# Reshaping a minibinder against Cas2

The starting design is a 67-residue minibinder that sets three helices against its target, CRISPR-associated endoribonuclease Cas2 2 from Cyanophyceae.

Target sequence: MDFWLVCYDVRDDKRRRKLAKLLEQRCQRVQYSVFECPLPEKVLTDLLHRRWLKELNLKEDSLRAYPLQRQSRSQAKIFGSPDLYEPPDFLIL

Starting binder: SSKDVSDEEFFKRQDKVIEILAKEQGVSQPEAFSRLYYALLEAGGGDLEKAQDLFLPFAEKVLKENQ

Binder helix 1 faces a basic patch formed by target Arg26, Arg50 and Arg51. Helix 2 settles Phe33 against target Arg26, Leu39, Val43 and Leu47, while helix 3 reaches target Lys42 and Asp46.

All structures and outcomes here are computed, not measured. Each design is made from, and compared with, the best one so far, called the reference.

## Phe11Asp

Binder Phe11, on helix 1, lies against target Leu47, Arg50 and Arg51. With aspartate there, the design comes out behind in the prediction. Asp11 forms a salt bridge with target Arg50 and still touches Arg51, and binder Ser34 gains a hydrogen bond to the target's Pro38 backbone. However, position 11 lets go of Leu47, and binder Asp7 loses its bridge to Arg50. The swap probably sacrifices hydrophobic contact just to relocate a charge pair.

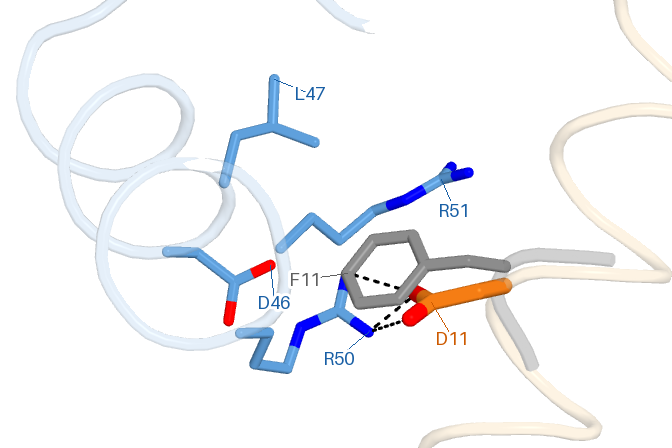
Phe11Asp, with the old side chain gray, the new one orange, and target Asp46, Leu47, Arg50 and Arg51 blue. Dashes in these pictures mark polar contacts in a single prediction; the text goes by what most predictions agree on, which may be fewer bonds.

## Phe11Glu

Glutamate, a longer acid, now replaces the same binder ring beside target Leu47 and the arginines. Predicted affinity is far lower, and the binder cannot be placed reliably. Losing the ring may hurt again, but there are no contacts to explain why glutamate fares worse than aspartate.

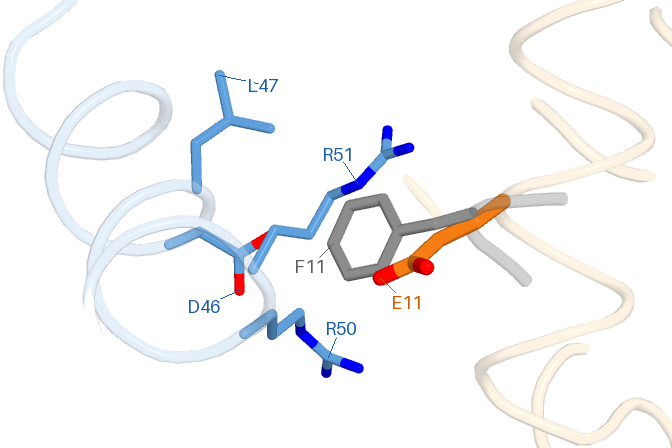
Phe11Glu beside target Asp46, Leu47, Arg50 and Arg51.

## Phe11Asp + Pro30Gln + Phe33Trp + Gln52Tyr

Phe11Asp returns with swaps at binder Pro30, which touches target Gln25, Arg26 and Cys27; binder Phe33, on the hydrophobic patch; and binder Gln52, which hydrogen-bonds to target Asp46. The design underperforms badly in silico, with no trustworthy binding mode. Tryptophan may be too large for its site, though no swap can be singled out.

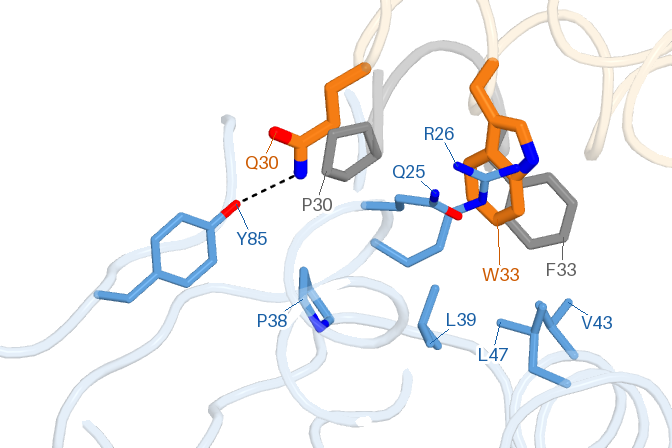
Pro30Gln and Phe33Trp among target residues including Arg26, Pro38, Leu39, Val43 and Leu47.

## Asp7Arg + Phe11Glu + Pro30Asp + Leu41Phe

In the binder, Asp7 and Phe11 both meet target Arg50, Pro30 sits by target Arg26, and Leu41 grazes target Pro40. Changing all four puts the design far behind in the prediction and leaves its placement uncertain. Arg7 could repel the basic patch, but Phe11Glu was already very costly alone.

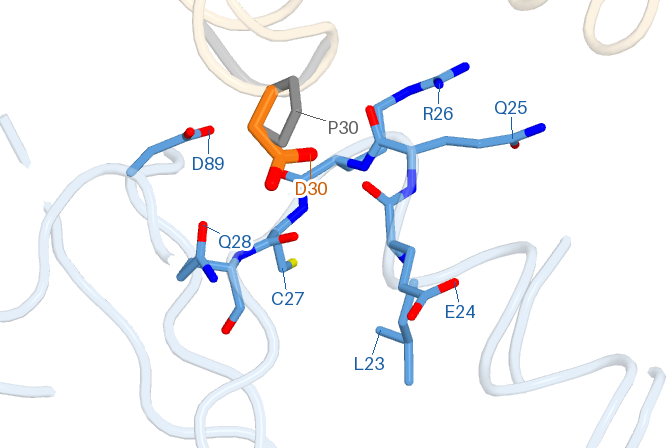
Pro30Asp, laid onto the reference pose, near target Glu24, Arg26, Cys27 and Asp89.

## Asp15Ser + Ile18Val

Binder Asp15 forms salt bridges with target Arg26 and Arg51, and binder Ile18 leans on that same Arg26. Shortening both gives much lower predicted affinity. No dependable complex emerges, plausibly because Arg26 loses a charge partner and some nonpolar support together.

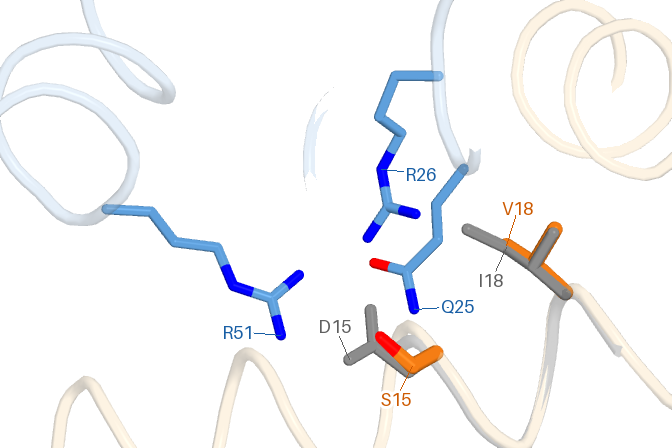
Asp15Ser and Ile18Val, laid onto the reference pose, with target Gln25, Arg26 and Arg51.

## Phe11Ser

A small, neutral serine replaces the binder ring that covers target Leu47, Arg50 and Arg51. This design falls far behind in the prediction, without a settled pose. Serine presumably supplies neither the ring's packing nor a charge that might partly compensate.

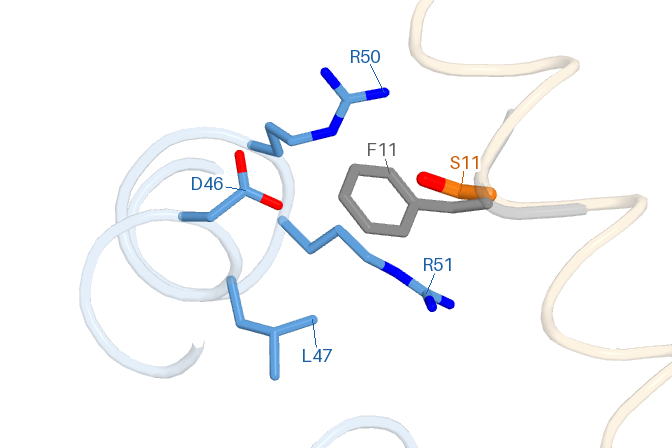
Phe11Ser facing target Asp46, Leu47, Arg50 and Arg51.

## Asp15Thr + Tyr38Phe

Binder Asp15, the partner of target Arg26 and Arg51, becomes threonine, while binder Tyr38, against target Met1, loses its hydroxyl. The pair strongly underperforms in silico, and the docking is unreliable. The missing charge is a likely cause, although the hydroxyl could matter too.

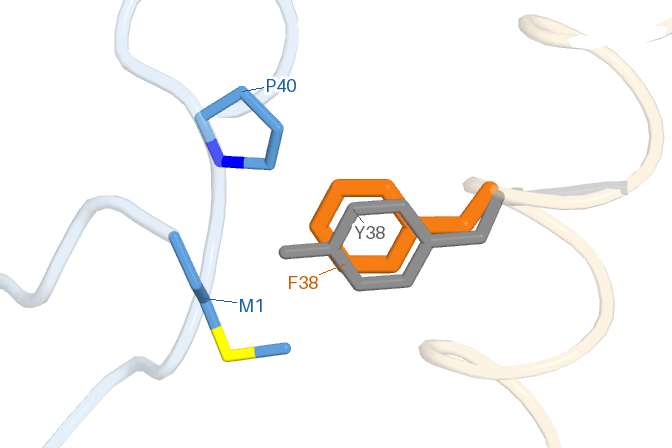
Tyr38Phe, laid onto the reference pose, beside target Met1 and Pro40.

## Asp7Tyr + Tyr37Trp

Binder Asp7 pairs with target Arg50, and binder Tyr37 rests on target Val43. With larger aromatics at both positions, predicted affinity is far lower. The binder finds no convincing position, which could reflect the lost salt bridge, crowding, or both.

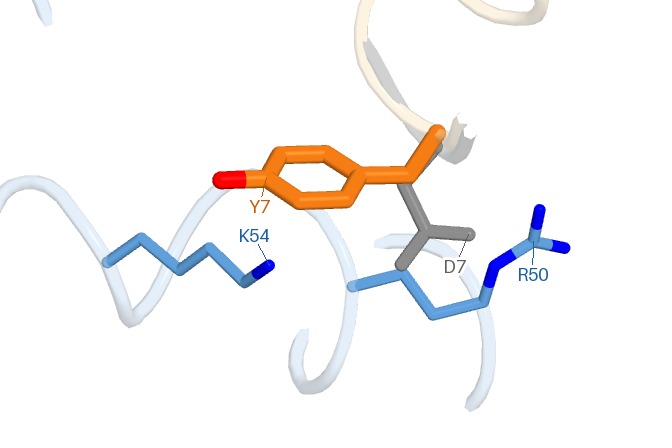
Asp7Tyr, laid onto the reference pose, near target Arg50 and Lys54.

## Leu48Tyr

On binder helix 3, Leu48 lies against target Lys42. Tyrosine comes out about level in the prediction, so the starting design remains the reference. Tyr48 keeps the Lys42 contact, reaches target Val43 and hydrogen-bonds to target Asp46, while binder Tyr37 picks up target Pro40. The site seems to have room for a ring, but the added contacts bring no clear advantage.

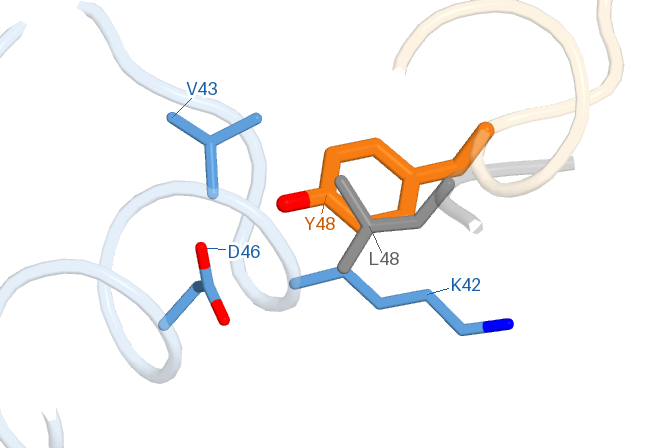
Leu48Tyr with target Lys42, Val43 and Asp46.

## Phe33Asp + Leu41Phe + Leu48Glu + Gln52Arg

These swaps alter binder Phe33, on the hydrophobic patch, and binder Leu41, Leu48 and Gln52, which meet target Pro40, Lys42 and Asp46 respectively. The design underperforms by a wide margin in silico and has no credible pose. Putting a carboxylate against leucine and valine is the chief suspect, though its effect is not isolated.

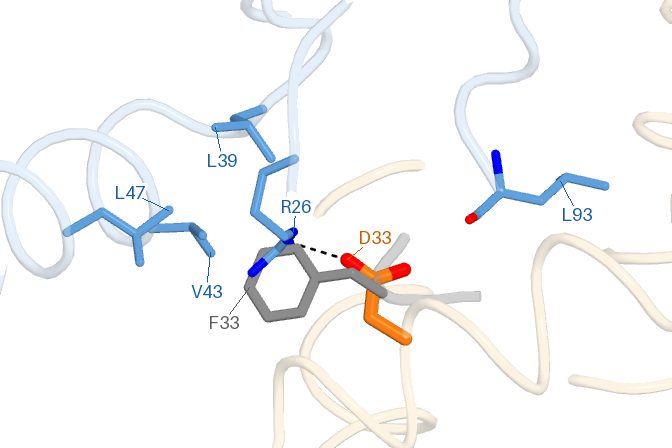
Phe33Asp amid target Arg26, Leu39, Val43, Leu47 and Leu93.

## Glu31Tyr

Binder Glu31, on helix 2, makes no lasting contact with the target. With tyrosine there, predicted affinity is far higher, and this design becomes the reference. Tyr31 only brushes target Phe90, and binder Ser34 gains a hydrogen bond to the target's Pro38 backbone. Those contacts hardly explain so large a gain. Perhaps an aromatic suits the target's largely hydrophobic tail better than an acid does, especially with target Asp89 nearby.

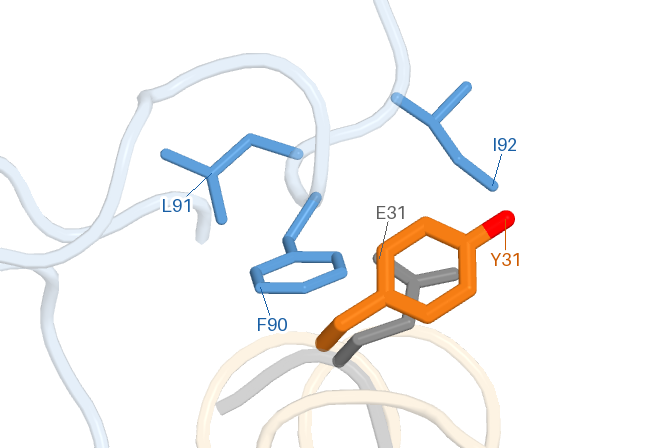
Glu31Tyr near target Phe90, Leu91 and Ile92.

## Asp15Leu + Pro30Gln

In the new reference, binder Asp15 still bridges target Arg26 and Arg51, and binder Pro30 touches target Gln25 through Cys27. Swapping both leaves the design far behind in the prediction. The binder docks differently: Leu15 has no stable partner, while Gln30 touches target Pro87 and hydrogen-bonds to the target's Pro88 backbone. The original pair may help set the binder's orientation.

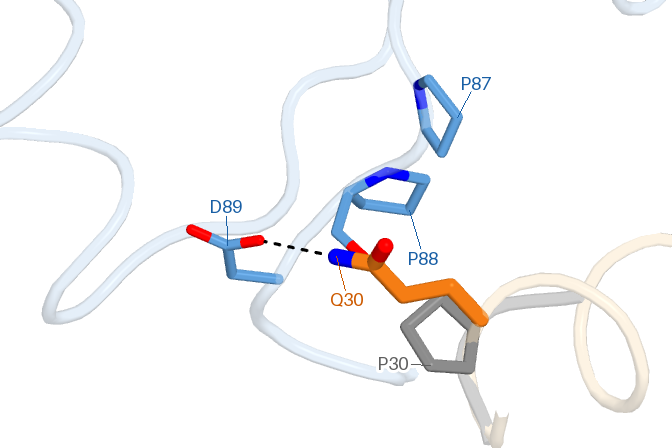
Pro30Gln, with the old binder laid onto the new pose, beside target Pro87, Pro88 and Asp89.

## Leu48Asp

Binder Leu48 now rests against both target Lys42 and Asp46. Aspartate here makes predicted affinity much lower. Asp48 retains only Lys42, and although binder Tyr37 gains target Pro40, binder Phe33 loses target Leu47. The hydrogen bonds from binder Ser34 and Tyr38 to the target backbone at Pro38 and Asp2 also disappear. Since tyrosine was tolerated earlier, repulsion from Asp46 or reduced packing may be unsettling the wider interface.

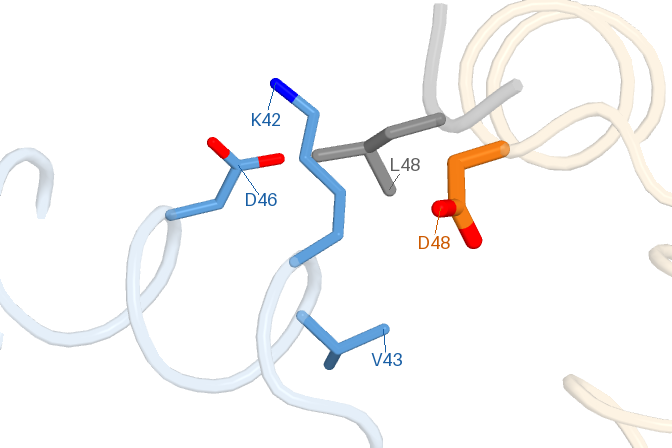
Leu48Asp next to target Lys42, Val43 and Asp46.

## Asp15His + Leu41Lys

Histidine replaces the binder acid that holds target Arg26 and Arg51, and lysine replaces binder Leu41, now seated on target Pro40. In silico, the design underperforms severely and cannot be docked with confidence. Every design lacking Asp15 has fared similarly, suggesting that its charge matters, though each carried another swap.

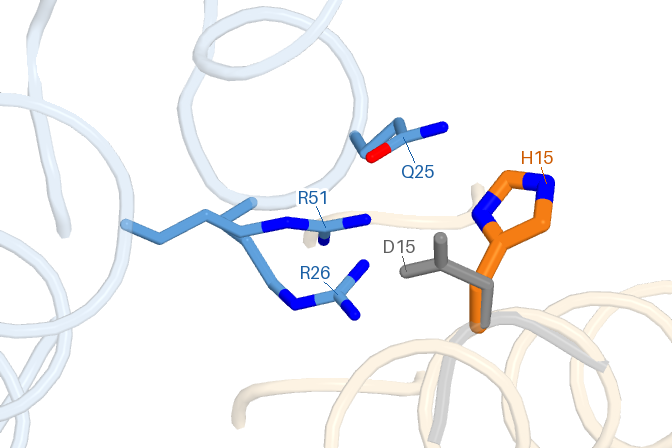
Asp15His, laid onto the reference pose, with target Gln25, Arg26 and Arg51.

## Phe11Asp + Gln14Glu + Gln25Met + Pro30Val

Binder Phe11 covers target Leu47, Arg50 and Arg51, and binder Gln14 hydrogen-bonds to target Arg26. The binder's own Gln25 has no persistent target contact, while its Pro30 touches target Gln25 through Cys27. Together the swaps come out ahead in the prediction, and all are carried into the new reference.

Asp11 forms salt bridges with target Arg50 and Arg51, and Glu14 pairs with Arg50. That arginine also gains contact with binder Phe10, while losing its bridge to binder Asp7. Val30 meets target Arg26, Cys27, Pro38 and Phe90, and Met25 stays out of the interface. Phe11Asp was unfavorable alone in the starting design, so context seems to matter. The acids may work as a cluster, or valine's packing may outweigh the lost ring, and binder Tyr31 is now present too.

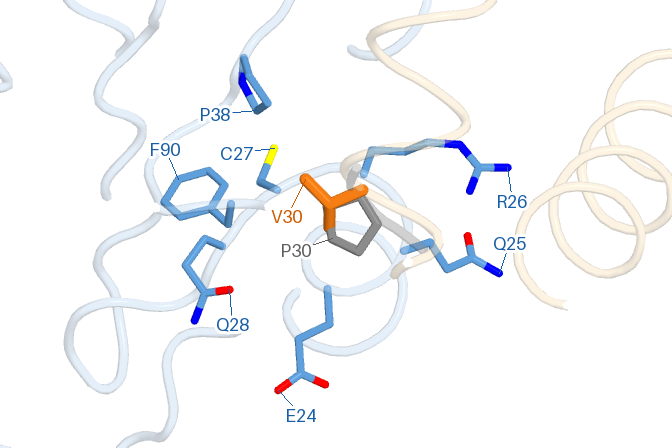
Pro30Val among target residues including Arg26, Cys27, Pro38 and Phe90.

## Val30Ile + Tyr37Ala

Binder Val30, against target Arg26, Cys27, Pro38 and Phe90, grows by a carbon, while binder Tyr37, on target Val43, loses its ring. The design outperforms the reference in silico and replaces it. Ile30 touches target Gln28 instead of Phe90 and keeps its other partners, Ala37 still reaches Val43, and binder Asp7 gains a salt bridge with target Lys54. Isoleucine may fill its site better, and the ring appears dispensable, but the two contributions cannot be separated.

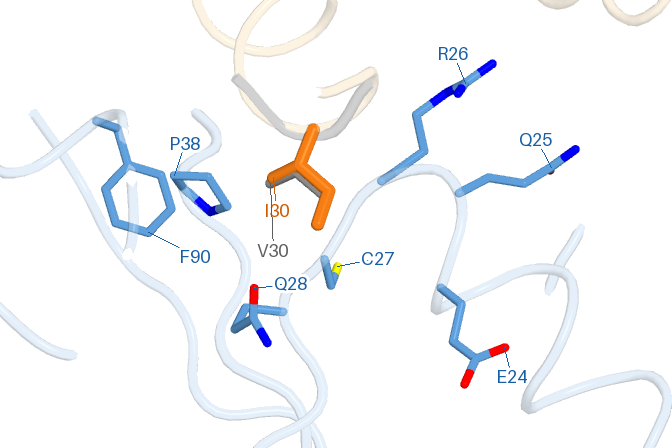
Val30Ile near target Arg26, Cys27, Gln28, Pro38 and Phe90.

## The resulting binder

That last design is the best overall, with predicted affinity far higher than at the start and a confidently modelled interface. It carries Phe11Asp + Gln14Glu + Gln25Met + Pro30Ile + Glu31Tyr + Tyr37Ala.

Final sequence: SSKDVSDEEFDKREDKVIEILAKEMGVSQIYAFSRLAYALLEAGGGDLEKAQDLFLPFAEKVLKENQ

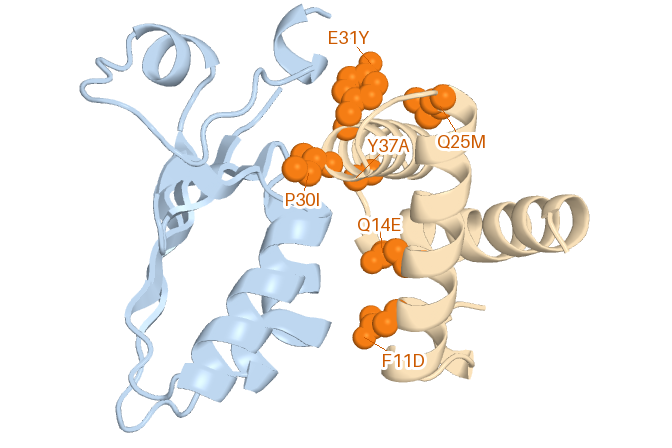
The whole final complex, with the target pale blue, the binder pale orange, and side chains that differ from the start as orange spheres.

## What this target wants

On binder helix 1, the predictions favor acids facing the basic patch: Asp7 at target Lys54, Asp11 and Glu14 at target Arg50, and Asp15 between target Arg26 and Arg51. Binder Phe10 and Ile18 add nonpolar support. Giving up the ring at binder position 11 is favored only alongside other swaps, and aspartate, glutamate or serine alone loses ground in the starting design.

On helix 2, they favor mostly hydrophobic side chains: a branched aliphatic at position 30 by target Cys27 and Pro38, tyrosine at 31 against target Asp89 and Leu93, and phenylalanine at 33 on target Leu39, Val43 and Leu47. Alanine suffices at 37, at least alongside Ile30. Binder Ser34 and Tyr38 hydrogen-bond to the target backbone, and binder Leu41 covers target Pro40. On helix 3, position 48 suits a sizeable uncharged residue, with binder Gln52 hydrogen-bonding to target Asp46.

The predictions argue directly against acids at binder positions 31 and 48. Less certainly, because those swaps came in combinations, they also discourage removing binder Asp7 or Asp15, replacing Phe33, or putting a polar residue at position 30. Negative charge appears to belong opposite the target's arginine patch, with nonpolar packing across most of the remaining surface.